Student: A proline on a strand, next to an arginine, marks the site on this bacterial DUF523 domain-containing protein.

The target is: MARRSRRLILLAHCILNQNAVVQPLARAPAVLQGVVSACVEAGVGLLQLPCPEMVARGPERAQDDRRGYDNDAYRALCRNLLAPLVAQVRAYRDAGYEVVGLVGIGNSPSCGLDTTNEGGARPGRGVFMEELLALLPELEGRYLEVPRRYGQDPAVTAAFDVRLQSFCAKGDLP

The starting minibinder is: QERISREEFFELIVEIGEERFPDDDDERHDFIDDAFDGRSLSEVASLSDDELQALARRLRRKYLQ

Backbone model:
Amino acid sequence: MARRSRRLILLAHCILNQNAVVQPLARAPAVLQGVVSACVEAGVGLLQLPCPEMVARGPERAQDDRRGYDNDAYRALCRNLLAPLVAQVRAYRDAGYEVVGLVGIGNSPSCGLDTTNEGGARPGRGVFMEELLALLPELEGRYLEVPRRYGQDPAVTAAFDVRLQSFCAKGDLP
Amino acid sequence: QERISREEFFELIVEIGEERFPDDDDERHDFIDDAFDGRSLSEVASLSDDELQALARRLRRKYLQ
Repeated sequence: MARRSRRLILLAHCILNQNAVVQPLARAPAVLQGVVSACVEAGVGLLQLPCPEMVARGPERAQDDRRGYDNDAYRALCRNLLAPLVAQVRAYRDAGYEVVGLVGIGNSPSCGLDTTNEGGARPGRGVFMEELLALLPELEGRYLEVPRRYGQDPAVTAAFDVRLQSFCAKGDLP
Repeated sequence: QERISREEFFELIVEIGEERFPDDDDERHDFIDDAFDGRSLSEVASLSDDELQALARRLRRKYLQ
């Protein structure tokens, strides 16, 4: 009992693998270390989301925005990639485990939660996250978004890591 | 002070961002965060009409004077 926390968080793919990020948007060579450390310190297991852009266009893809991704084929791909993960999340929840929430990527056309990119940064949600929240609507309002300046601005980075630790400790933010 | 719908509020944010920060997504992102006054998109979507008008008045005061 004491060994397993029974607590999980869903992370956008690139948080655990920066090699999936389109250049020049990568924030680190491998992982967002501070995000990982905050979750681990809070005793929360990490569920990595698939990267739909990687599957659709590969690691050397050109940068694009929502206009390039928002179509029926890409949305179907997103749902297909999400199906095994959604089944796992539901199995955890049915067994009484806590799914703390979800962490997305600010300004991402696929993985944004508060901000996305469509002709530049704008309020809105990435296409992949729209599909995810349609499948797991209980995550609405239970998320954080990695800010654009994470890994570039020490104050922004430290503030986000602190907020993430608090988020993981409570399971919900107000 | 003209009342604004939620859709019009988001459109106003986009318009200001394009005019003020045409080539700087970092500045646009910072602006969007400030326009939401620290709220998430979920929280903005759940604001009462009066709360939305207060947020819109704040936006106009800061950026349209």

How does the binder meet that proline?

Tutor: Its I13, I32 and F36 rest against the target's P123. All structures and binding outcomes here are computed, not measured. Residues numbered above 100 are the target's, and each trial is compared with the reference, the best design so far.

Student: Would swapping the reference for F36→I improve predicted binding?

Tutor: No, it is a setback. Phenylalanine in the second helix reaches P123, while the shorter isoleucine makes no lasting contact. The binder's S42 also stops packing against Y143.

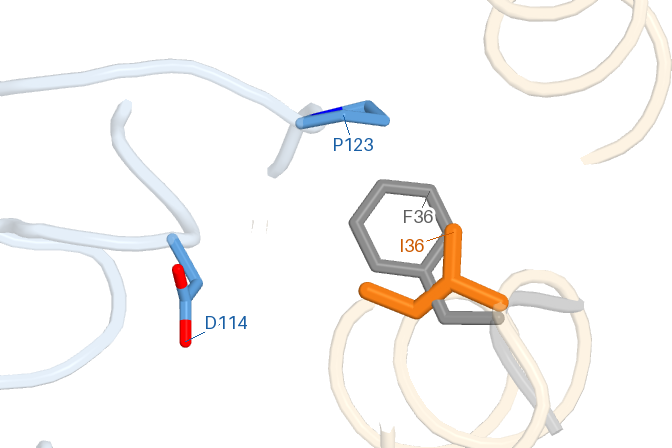
F36→I near the target's D114 and P123, with the old side chain gray, the new one orange and target residues blue. In every panel, a dashed line is a polar contact in that particular model; a bond that most other predictions lack is treated as absent in the text.

Student: Would ordering L41→D give me a better binder?

Tutor: No, a far worse one is predicted, with no reliable pose. This third-helix leucine lies against D114 and G124, and its backbone hydrogen-bonds to D114. Aspartate probably sacrifices that packing while bringing like charges together.

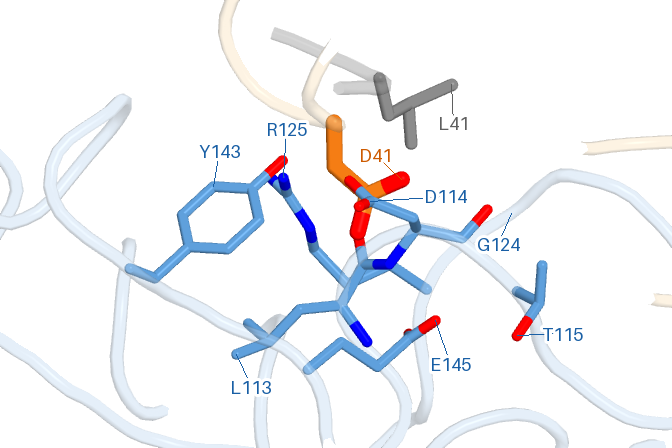
L41→D laid onto the earlier pose, near the target's L113, D114 and G124.

Student: How does L41→T look for binding?

Tutor: Very poor: the model again cannot place the binder confidently. Threonine is neutral, so charge alone cannot explain both results. It may be too short and polar to replace leucine.

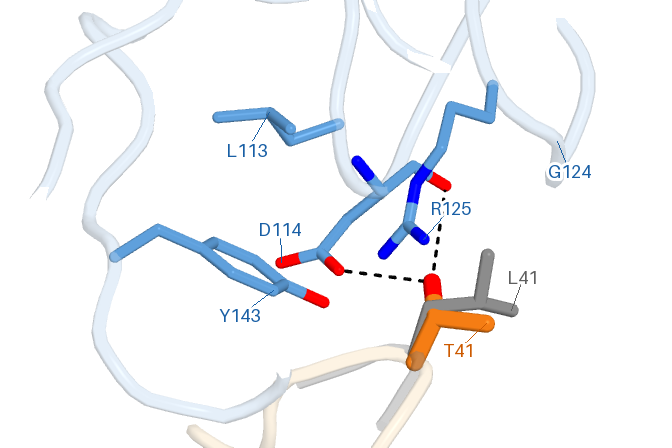
L41→T near the target's D114, G124 and Y143.

Student: Would L41→Q strengthen the grip?

Tutor: No, the predicted grip weakens sharply, and the pose is uncertain. Glutamine has the length but a polar tip. Together, these substitutions suggest that the patch by D114 and G124 needs a nonpolar side chain.

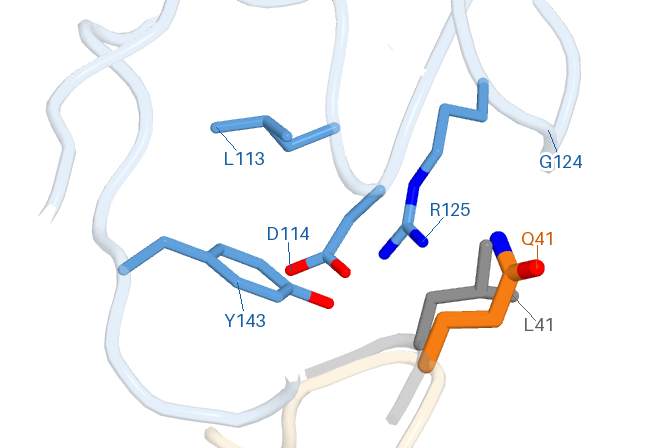
L41→Q near the target's L113, D114 and G124.

Student: Following D30→W, how does the binder compare?

Tutor: It is predicted to bind worse. This second-helix aspartate forms a salt bridge with R149, whereas tryptophan only leans on it. The binder's E27 picks up a bridge to R149, apparently without making up the loss.

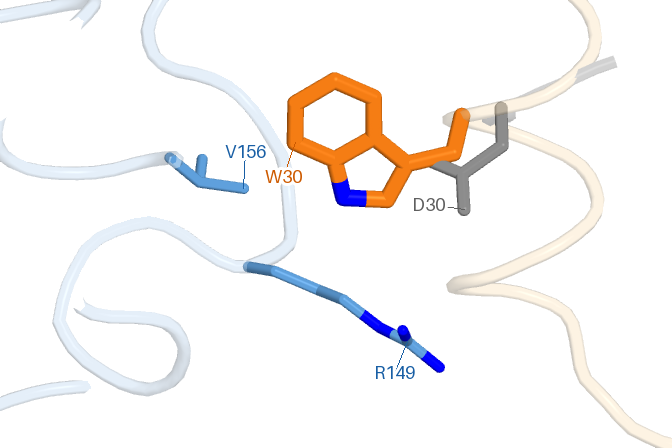
D30→W near the target's R149 and V156.

Student: Would switching to D25→N + I32→S be an improvement?

Tutor: No, a large predicted setback, leaving no dependable pose. In the second helix, D25 hydrogen-bonds to N117 and the A121 backbone, while I32 nestles among T115, A121, R122 and P123. Losing the charge, the nonpolar bulk or both could be responsible.

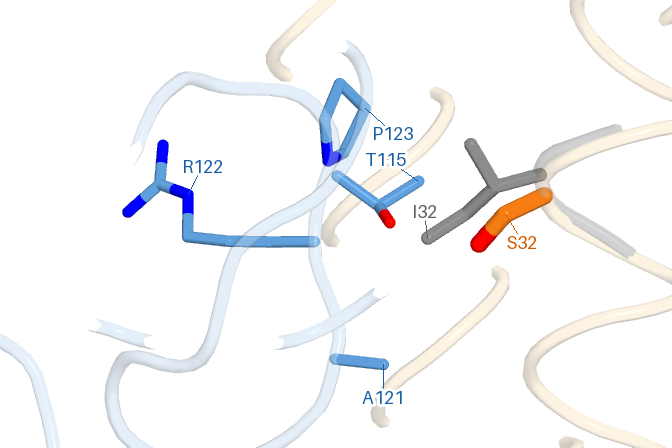
I32→S laid onto the earlier pose, near the target's T115, A121, R122 and P123.

Student: Would E43→A give me a better binder?

Tutor: No, an equivalent one by prediction. Neither side chain at this third-helix position holds onto the target. The binder's L41 gains a backbone hydrogen bond to Y143 without evident benefit, and the reference stays.

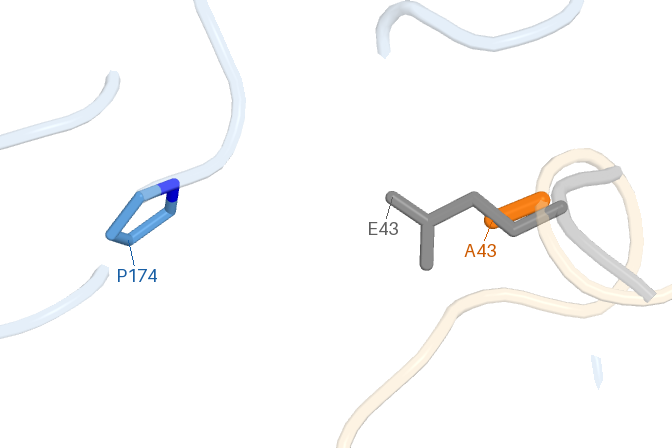
E43→A with the target's P174.

Student: What is the outlook for H29→E?

Tutor: Promising: predicted binding improves, making this the new reference. Histidine in the second helix hydrogen-bonds to T115 and touches R148. Glutamate instead lies against G106, P147 and R148 and hydrogen-bonds to the R148 backbone. The fit along that loop may outweigh its closeness to the negative E145.

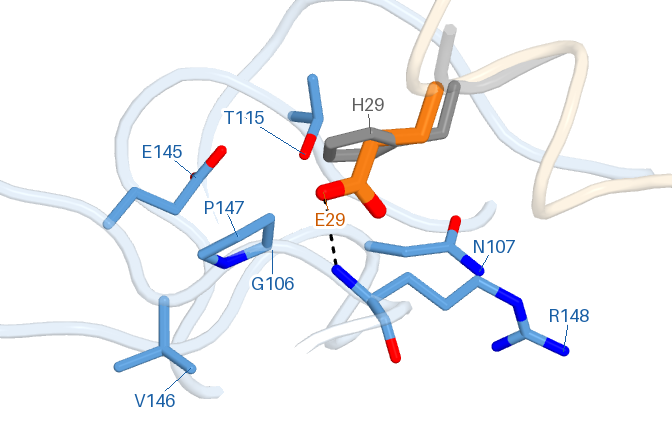
H29→E near the target's T115, E145, P147 and R148.

Student: Would R28→H tighten the hold?

Tutor: No, it loosens in the model. The neighboring arginine only grazes G119, G120 and A121. Histidine packs against A121 and hydrogen-bonds to its backbone, but the binder's D25 loses its packing on G120 and A121. The new contact may come at its neighbor's expense.

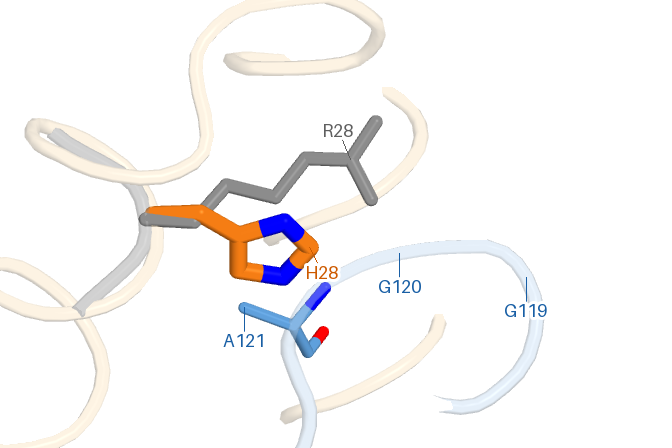
R28→H near the target's G119, G120 and A121.

Student: After E27→M + E29→A, where does binding stand?

Tutor: It is predicted to beat the reference, so both changes carry forward. Methionine in the second helix lies against R149, which glutamate scarcely reaches. Alanine fits against N107 and R148, giving up a backbone hydrogen bond but removing the like charge near E145.

The binder's D25 gains a hydrogen bond to N107, and D30 one to the R148 backbone, although D25 and D26 shed some packing. The helix may seat better, but neither change can take the credit alone.

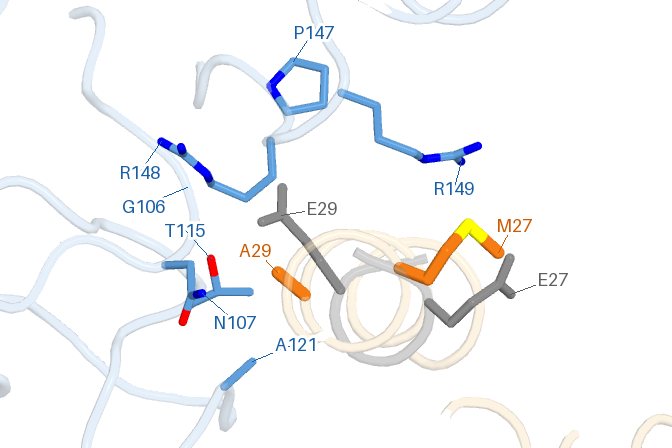
E27→M + E29→A near the target's N107, R148 and R149.

Student: Would moving to I13→N + R28→I improve things?

Tutor: No, the prediction is a step back. Asparagine in the first helix loses isoleucine's contact with P123. I28 packs on A121, but the binder's I32 loses that contact, A29 leaves R148, and D25 trades its N107 hydrogen bond for packing on G120 and A121. Either change could be costly.

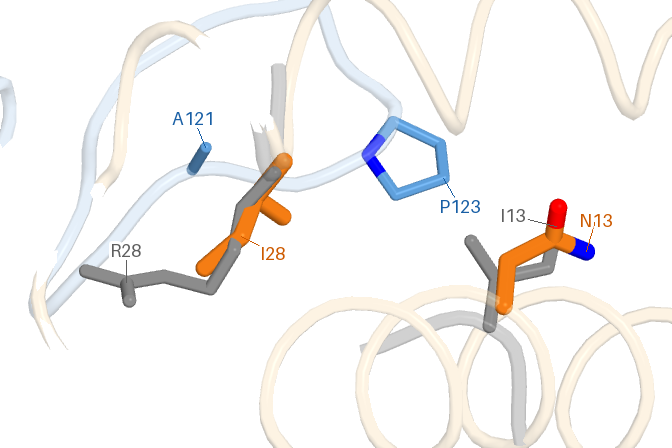
I13→N + R28→I near the target's A121 and P123.

Student: Would ordering M27→E + S42→A get me a better binder?

Tutor: No, a worse one is expected. Glutamate replaces methionine's packing on R149 with a salt bridge. In the third helix, alanine still touches E140 but lacks serine's hydrogen bond to it. This trial cannot separate the two effects.

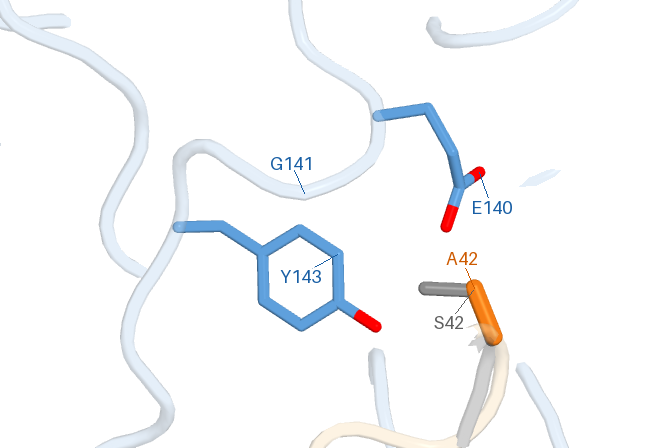
S42→A near the target's E140, G141 and Y143.

Student: How does I32→L look?

Tutor: Very poor: predicted binding collapses, with no trustworthy pose. Leucine is as large and nonpolar as isoleucine but branches farther from the backbone. The fit among T115, A121, R122 and P123 therefore seems to depend on shape.

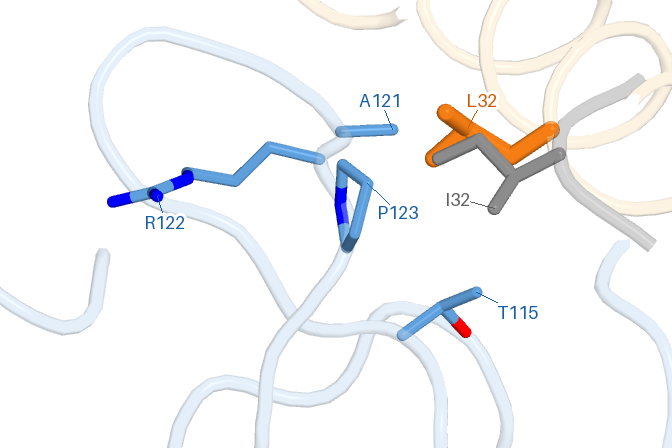
I32→L near the target's T115, A121, R122 and P123.

Student: Would D33→Y strengthen the grip?

Tutor: Yes, the modelled grip strengthens, and this becomes the reference. Aspartate in the second helix just brushes R163. Tyrosine spreads over T115, E145 and P147 and hydrogen-bonds to E145, so its ring and hydroxyl probably both suit this patch. The binder's S42 also gains hydrogen bonds to Y143.

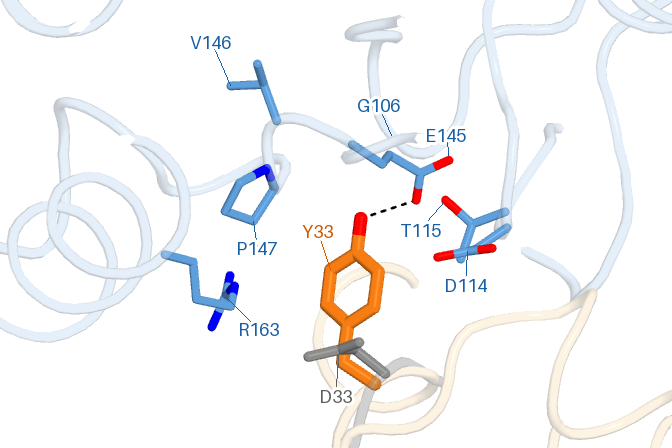
D33→Y near the target's T115, E145, P147 and R163.

Student: With S42→A alone, how does the binder compare?

Tutor: It is predicted to bind comparably, so serine stays. Its hydrogen bonds to E140 and Y143 vanish and alanine hardly meets either residue, so the contacts don't explain the tie. This hints that M27→E caused the earlier paired loss, though the reference has since changed.

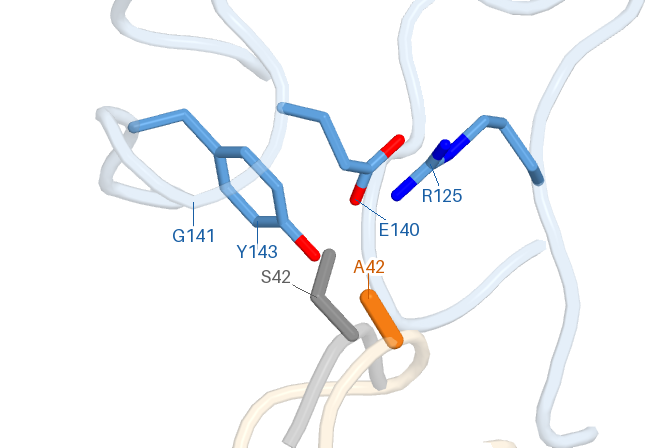
S42→A near the target's E140 and Y143.

Student: Would swapping in I32→E be an improvement?

Tutor: No, it is a severe predicted setback, with no settled pose. Despite the nearby R122, glutamate probably puts a charge where isoleucine's close nonpolar fit against T115, A121 and P123 is needed.

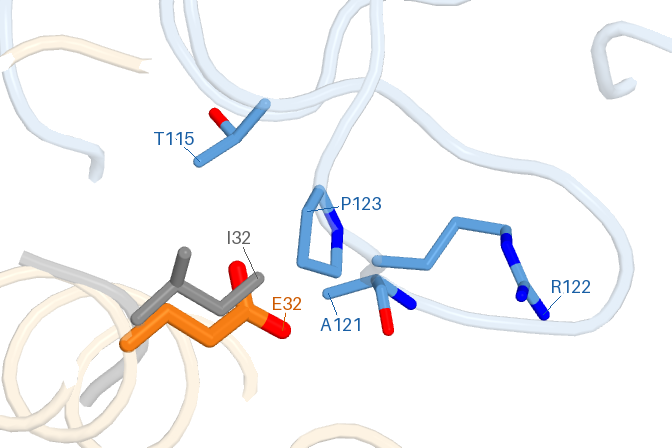
I32→E laid onto the earlier pose, near the target's T115, A121, R122 and P123.

Student: Which design is best overall?

Tutor: The one carrying E27→M + H29→A + D33→Y. It has a confident modelled interface and is predicted to bind far better than the start.

Its sequence is: QERISREEFFELIVEIGEERFPDDDDMRADFIYDAFDGRSLSEVASLSDDELQALARRLRRKYLQ

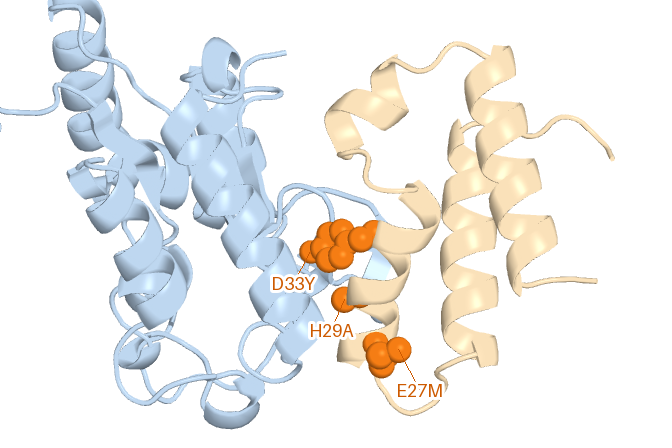
The final complex, with the target pale blue, the binder pale orange and side chains that differ from the start as orange spheres.

Student: What does this target want from a binder?

Tutor: The predictions favor nonpolar anchors of particular shapes: the binder's I32 among T115, A121, R122 and P123, its F36 against P123, and its L41 against D114 and G124. They also favor tyrosine at binder position 33, reaching E145 and P147, and aspartate at 30, pairing with R149. M27 and a small A29 do well together along the R148 and R149 loop. I13 and D25 look worth keeping, though neither is changed alone, while positions 42 and 43 tolerate alanine.

They argue against polar or charged side chains at 41, glutamate or even leucine at 32, isoleucine at 36, tryptophan at 30 and histidine at 28.